Biochemist: The target is the sulfurtransferase DsrE from Moorellales: MAQLCLVVQTGPYTYQNLDTAYGLARAALAKGHGVSLFLYIDGVVAANKNIDAPGERNIAAMLQELAAAGVRIASCGACSKFRGITDEMYIDGAEMGSLVDMADMIQEADVLINFGF

The starting nanobody, numbered sequentially along its chain, is: EVQLLESGGGLVQPGGSLRLSCAASGFTLDTPRTSWVRQAPGKGPEWVSGINVVFKETYYAASVKGRFTISRDNSKNTLYLQMNSLRAEDTAVYYCARLPPGRRRGREYPRGQGTLVTVSS

Structure prediction before any mutation:
């Protein structure tokens, strides 16, 4: 029984890091681990509930599913605002936060996995 | 006021069965993840089983898979652990635990006092 912190810096669809993070989160939950996810830099785009992906996996919906399943999801609020994404645009269960929230998540974690560029 | 109360433990012989209950009071047991954790004397906590209602899946530690069954009855606000084919190494205090969805901070989550299971001849 461990706590994992996943940090994703890359945006959806161009990079597959969010797909990998989703799979790791699902697997960790299945083994009784806790999971937190921090969306950083371009990763904040994935929290936008307005993502529309007909005929394709919907990354925002996948993250909303993780949040509903007990994953804490937070983001860099400054990074979101730089990209025109406001708190009202967020999926349910994700919070617009700060690097303080990332530090808290890392401090609580037994394992940190960062998905960079 | 919010409490989780484990019950159903006791002394049982090897090969026997017990059914543990975890009743929630002061809140509705609607969290997506609930689990059973056990702690043997002098050992750290060990995750035993979990249920995730969002994925509609049940999970088991390898040491109990095939012998234990987790279930949740939302009408009774109660989580269960059916334990069959009990072994001496299953002796522990058993706790239920939940993790609230979408928590902004912290890893603290409520658990009850536990219920003692002793498997002995």

Structural biologist: All structures and outcomes here are computed rather than measured, so real binding may differ.

Biochemist: Following G102Y/R105K, how does the nanobody compare with the starting design?

Structural biologist: It is predicted to bind far better and becomes the parent, the design that substitutions build on. The starting nanobody has no reliable placement on the target, whereas this one does. Yet in CDR3, Y102 only grazes target G70 and R72, and K105 makes no lasting contact. That hardly explains the gain, and neither substitution can be credited alone.

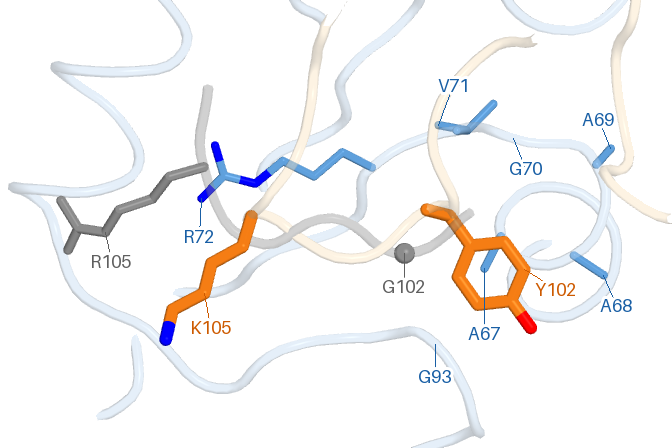
G102Y/R105K near target G70, V71 and R72, with old side chains gray, new ones orange and target residues blue. In every panel, a dashed line is a polar contact in that particular model; only those that persist from model to model count as bonds in the text.

Biochemist: R33Y: keep or toss?

Structural biologist: Toss; predicted binding worsens sharply. In CDR1, arginine lies against target L29 and hydrogen-bonds to the backbone of target H33. Tyrosine merely brushes target L29, G32 and A69. The nanobody shifts, losing the hydrogen bond from its N52 to target A69 and the contact of its Y109 with target M1.

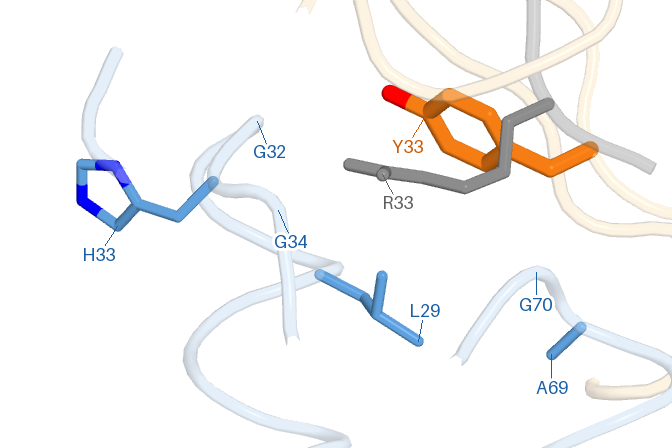
R33Y with target L29, G32, H33 and A69.

Biochemist: Tell me whether V54I raises binding.

Structural biologist: It doesn't; it greatly lowers it in the prediction. This CDR2 valine rests on A68 and A69 of a target helix. With isoleucine, no convincing complex forms, which suggests little room for an extra carbon in this parent.

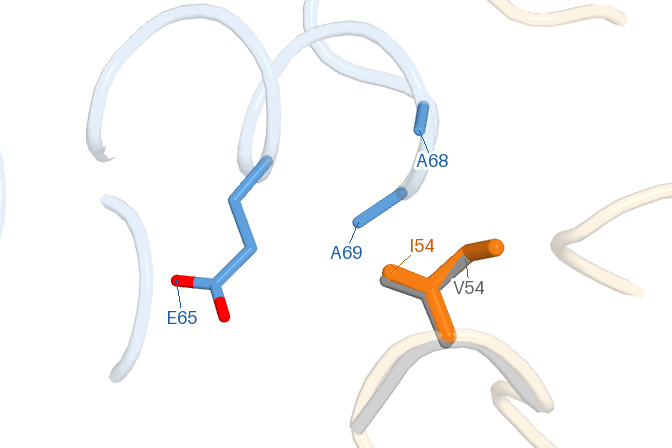
V54I beside target E65, A68 and A69.

Biochemist: Is the V54L variant a stronger binder?

Structural biologist: No, it is expected to be far weaker, again without a reliable placement. Leucine branches differently from isoleucine but fares similarly, so size is the likelier problem against the two target alanines.

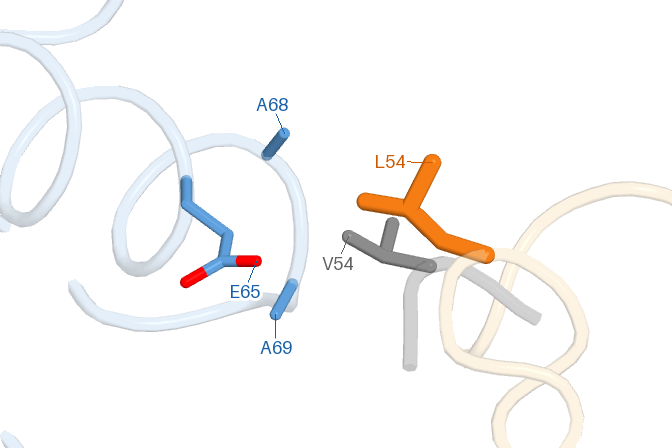
V54L overlaid on the parent's pose, with target E65, A68 and A69.

Biochemist: I'm curious whether Y102P leaves the target bound more firmly.

Structural biologist: No, far less firmly, as modelled. Tyrosine's light touch on target G70 and R72 disappears. Binder P32 now meets target G70, but binder Y109 leaves target M1. Proline may restrict the loop as well as shorten its reach.

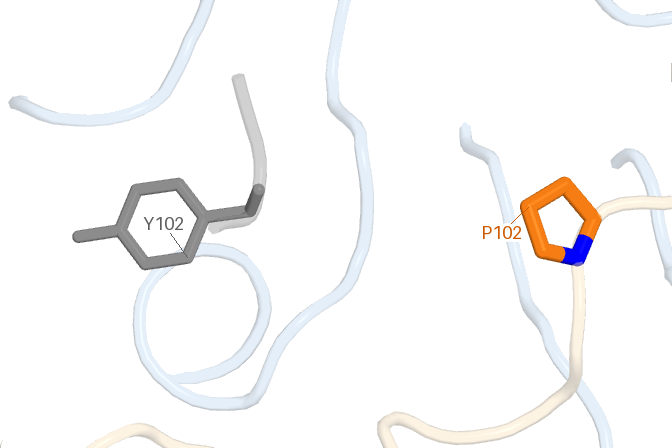
Y102P with the parent overlaid on the new pose and no target residue near enough to draw.

Biochemist: With R33W/R104K, how does binding compare with the parent's?

Structural biologist: It is predicted to be much worse, with no dependable binding arrangement. Binder R104 has no stable target contact in the parent, while R33 engages target L29 and H33. That makes the bulky tryptophan the likelier cause, although the pair doesn't isolate it.

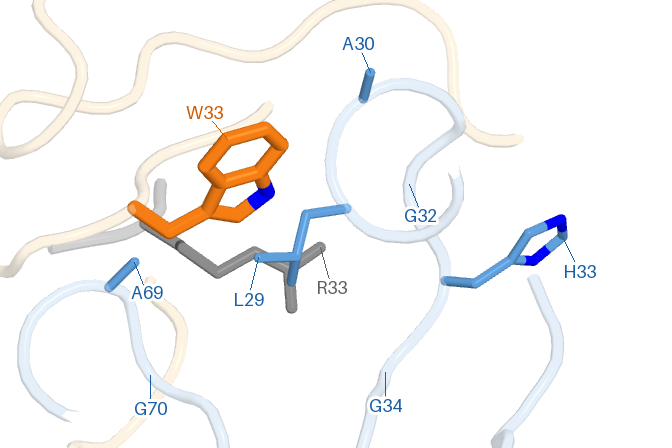
R33W with target L29, G32 and H33.

Biochemist: Keep or toss T31D/P101G?

Structural biologist: Toss; computed binding worsens. Neither threonine nor aspartate at CDR1 position 31 holds a target contact. In CDR3, glycine just reaches target Q3, where proline has no stable partner. Meanwhile, binder N52 loses its hydrogen bond to target A69, and binder Y109 comes off target M1.

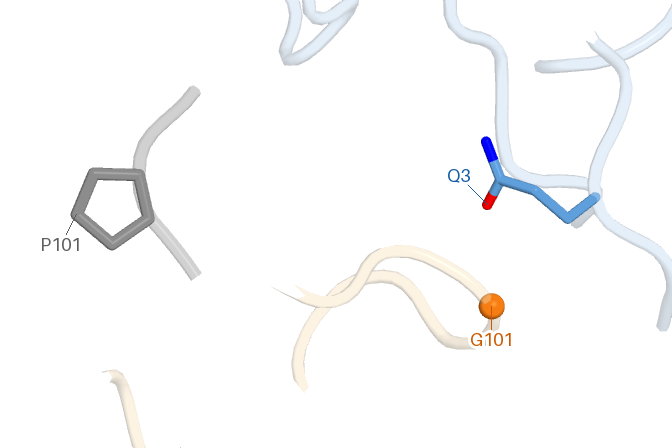
P101G near target Q3, with the parent overlaid on the new pose.

Biochemist: Does Y102V raise binding?

Structural biologist: It doesn't; predicted binding falls. Valine gives up the faint contacts with target G70 and R72, and binder Y109 again loses target M1. Together with the proline result, this suggests that position 102 benefits from a longer side chain.

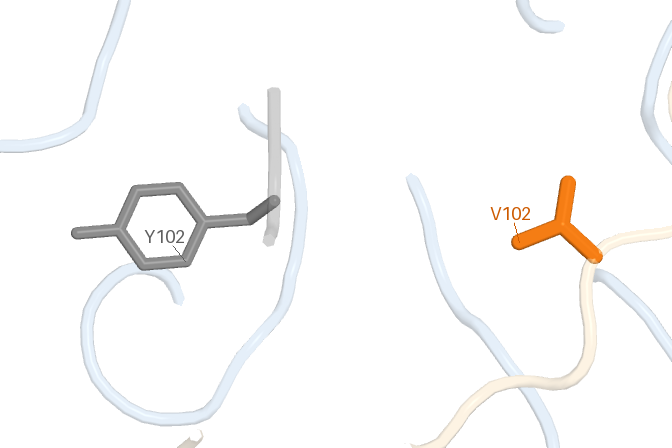
Y102V with the parent overlaid on the new pose and no target residue within drawing range.

Biochemist: Is Y59L a stronger binder?

Structural biologist: No, it is modelled as far weaker. The CDR2 tyrosine lies against target A30, and with leucine the nanobody has no settled position. A broad ring may cover that small helical residue in a way that leucine cannot.

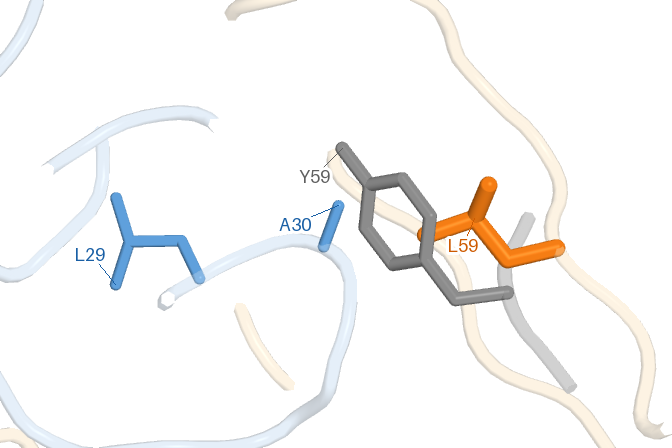
Y59L beside target L29 and A30.

Biochemist: Does Y109N hold the target more firmly than the parent does?

Structural biologist: No, less firmly, by prediction. This CDR3 tyrosine leans on target M1, while the smaller, polar asparagine finds no lasting partner. A new contact between binder P101 and target G70 apparently doesn't make up for it.

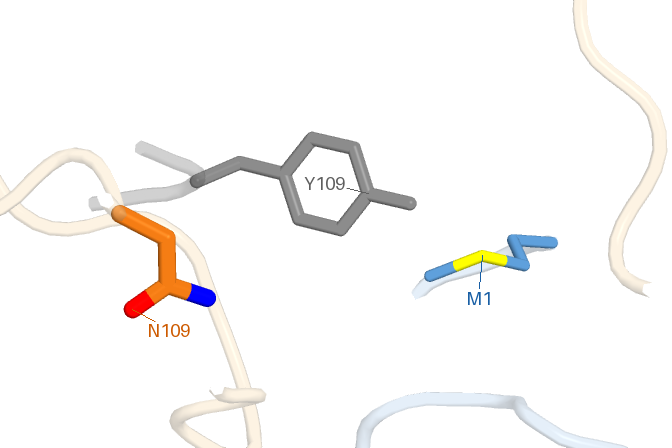
Y109N with target M1.

Biochemist: Following N52I/P101G, how does the nanobody compare?

Structural biologist: It is predicted to bind better and becomes the parent. In CDR2, asparagine's hydrogen bond to the target A69 backbone gives way to isoleucine's nonpolar packing against target L29 and A69. Binder G101 forms a backbone-to-backbone hydrogen bond with target V35, which proline doesn't make.

Binder R33 trades packing against target L29 for a hydrogen bond to its backbone, and also meets target G32. Binder V54 adds target E65, though Y109 loses target M1. Since P101G also appears in a losing pair, its value may depend on its companion.

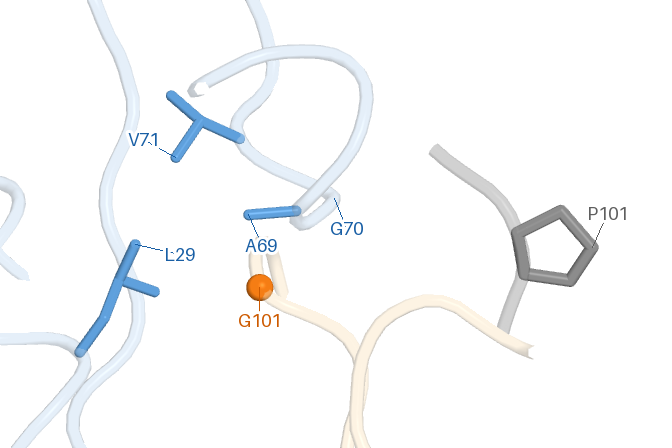
P101G with target L29, A69, G70 and V71, the previous parent overlaid on the new pose.

Biochemist: F55L: keep or toss?

Structural biologist: Toss; expected binding weakens. The CDR2 phenylalanine spans target R26, E65 and A69, bridging two helices. Leucine retains the first two but misses A69, and binder V54 loses target E65. The ring seems to fill this space better.

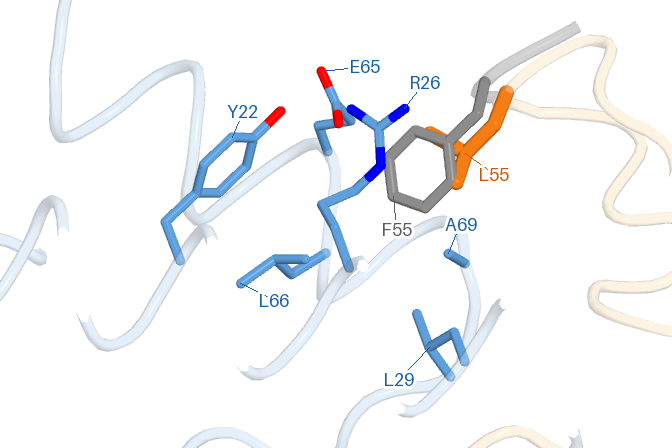
F55L among target R26, L29, E65 and A69.

Biochemist: Say whether V54I/R103S raises binding.

Structural biologist: It doesn't; it lowers computed binding. Isoleucine keeps target A68 and A69 this time, but loses E65. In CDR3, arginine hydrogen-bonds to the backbone of target A2 and uses its own backbone to bond with target Q3; serine does neither. The bonds from binder G101 to target V35 and binder K105 to target Q107 also vanish. CDR3 seems to loosen, though either substitution could contribute.

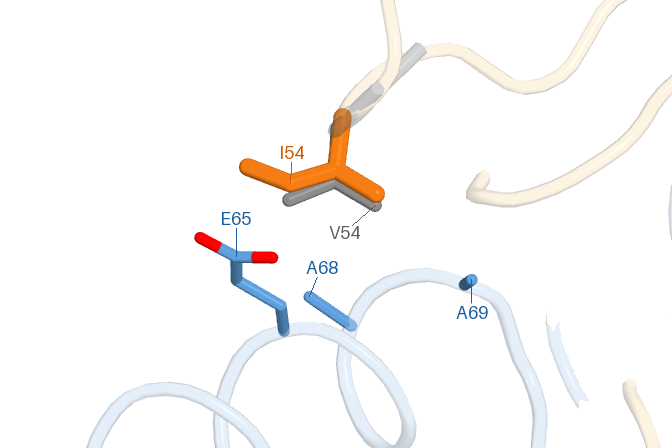
V54I with target E65, A68 and A69.

Biochemist: Is the Y59F/Y102G variant stronger?

Structural biologist: No, it is predicted to be weaker. Phenylalanine preserves the contact with target A30, so the visible damage is around position 102. In this parent, Y102 nestles against target Q3, S36, R72 and E108, hydrogen-bonds to R72, and pairs backbones with target G70. Glycine only skims the surface, and neighbouring G101 loses its bond to target V35. Y102G is the probable cause, though it isn't tested alone here.

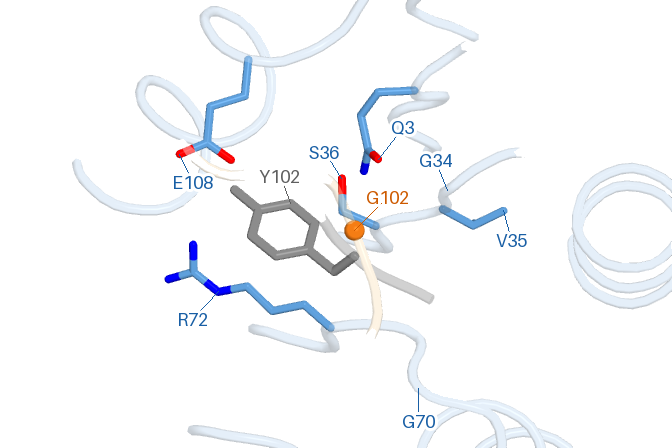
Y102G with target Q3, S36, G70, R72 and E108.

Biochemist: I wonder whether R33I leaves the target more firmly bound.

Structural biologist: No, much less firmly in the prediction, which yields no credible complex. Arginine donates hydrogen bonds to the backbone of target L29 and H33 and rests against target G32. Isoleucine's side chain lacks both the reach and the donors, a plausible reason for the loss.

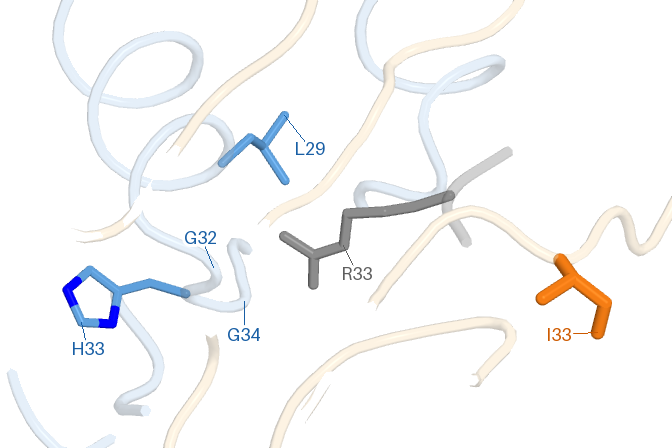
R33I overlaid on the parent's pose, with target L29, G32 and H33.

Biochemist: After R104H, how does binding compare?

Structural biologist: It is predicted to be comparable, and the parent stays. This CDR3 arginine forms salt bridges with target D104 and E108 but also sits near the positive target R72. Histidine keeps the packing against E108 without the bridges or the repulsion, so the effects may cancel. Binder framework residue P45 also picks up target M1.

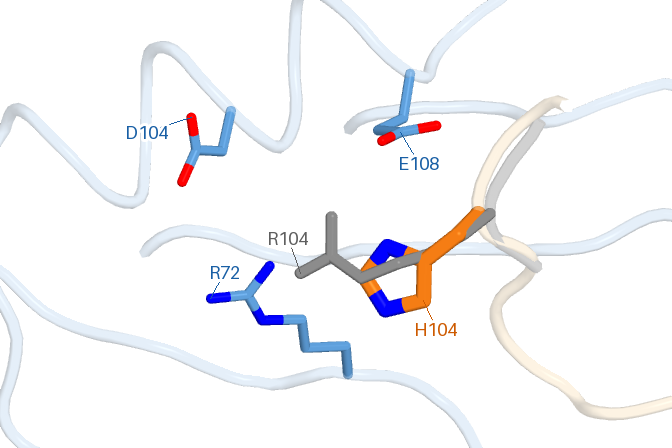
R104H near target R72, D104 and E108.

Biochemist: Keep or toss R103F?

Structural biologist: Keep; predicted binding improves, making this the parent. Arginine's bond to target A2 goes, but the backbone bond to target Q3 survives, and the ring settles against target M1, H33 and G34. Binder W47 gains target A30, and Y109 regains target M1. The added packing appears to outweigh the lost salt bridge between binder R104 and target E108.

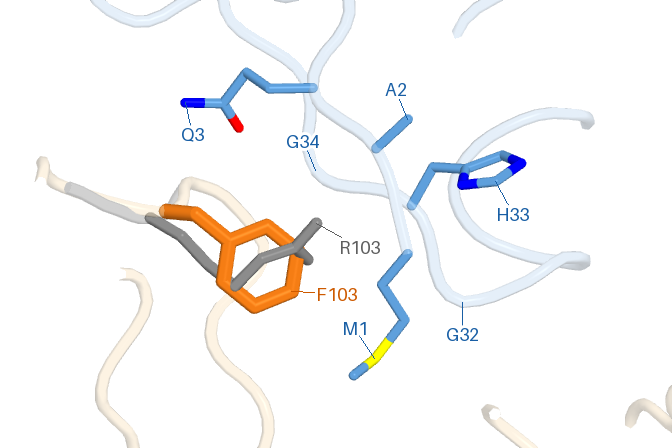
R103F with target M1, Q3, H33 and G34.

Biochemist: Tell me whether R33P/F55Y raises binding.

Structural biologist: It doesn't; modelled binding drops steeply, with no trustworthy placement. Proline cannot supply arginine's hydrogen bonds to target L29 and H33. Tyrosine adds a hydroxyl where phenylalanine meets target R26, L29 and A69. Given the earlier results, losing R33 could suffice, so the hydroxyl's effect is unknown.

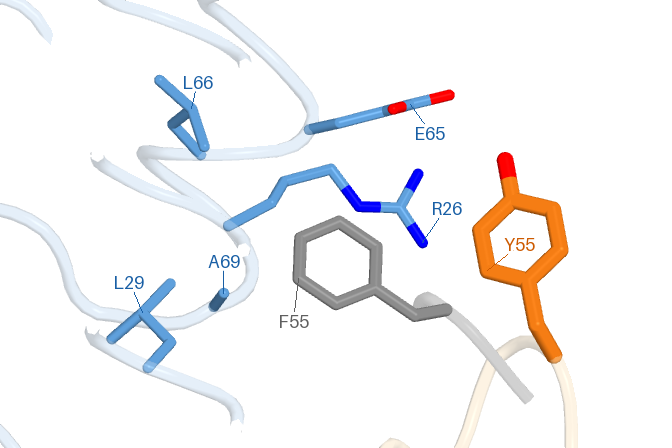
F55Y overlaid on the parent's pose, with target R26, L29 and A69.

Biochemist: Is F55K/Y102E a stronger binder?

Structural biologist: No, it is expected to be far weaker and has no well-defined position. Charged side chains replace two rings, one on the target's helices and one against its strand residues Q3, S36 and R72. Lysine may be repelled by target R26, and glutamate by target E108, but their effects can't be separated.

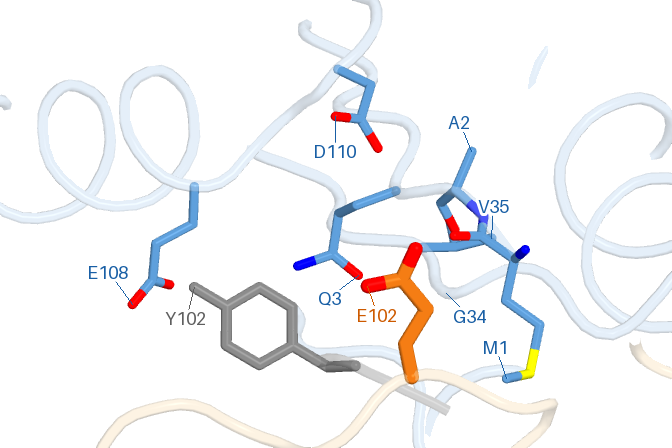
Y102E overlaid on the parent's pose, with target Q3, V35 and E108.

Biochemist: Which design is best overall?

Structural biologist: The one carrying N52I/P101G/G102Y/R103F/R105K. Its interface is modelled with confidence, and its predicted binding is far better than at the start. Its sequence is: EVQLLESGGGLVQPGGSLRLSCAASGFTLDTPRTSWVRQAPGKGPEWVSGIIVVFKETYYAASVKGRFTISRDNSKNTLYLQMNSLRAEDTAVYYCARLPGYFRKGREYPRGQGTLVTVSS

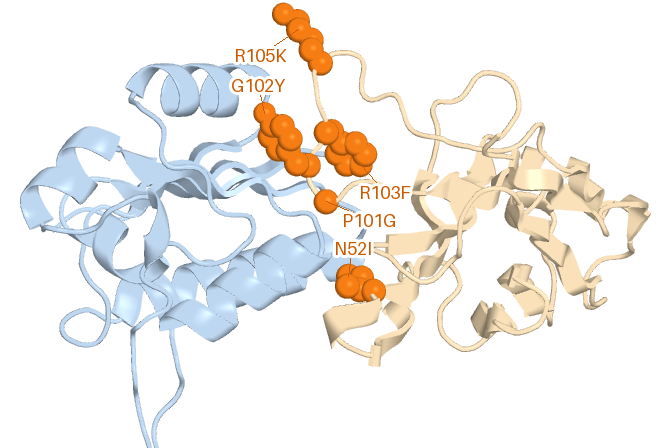
The final complex, with the target pale blue, the binder pale orange and side chains that differ from the start as orange spheres.

Biochemist: What does this target want from a binder?

Structural biologist: The predictions favor hydrogen bonds to the target's backbone, surrounded by nonpolar and aromatic packing. In CDR1, that means arginine at 33, reaching the backbone of target L29 and H33. Against the target's helices, CDR2 does best with isoleucine at 52, a compact valine at 54 and aromatic rings at 55 and 59.

In CDR3, the favored arrangement is glycine at 101 bonding to target V35, tyrosine at 102 across the target's strands, and rings at 103 and 109 around target M1. Binder I52 and G101 are supported only as a pair, and K105 only alongside Y102. Salt bridges from binder position 104 appear dispensable.

The predictions argue against replacing binder R33, enlarging V54, or exchanging the interface rings for smaller or charged side chains.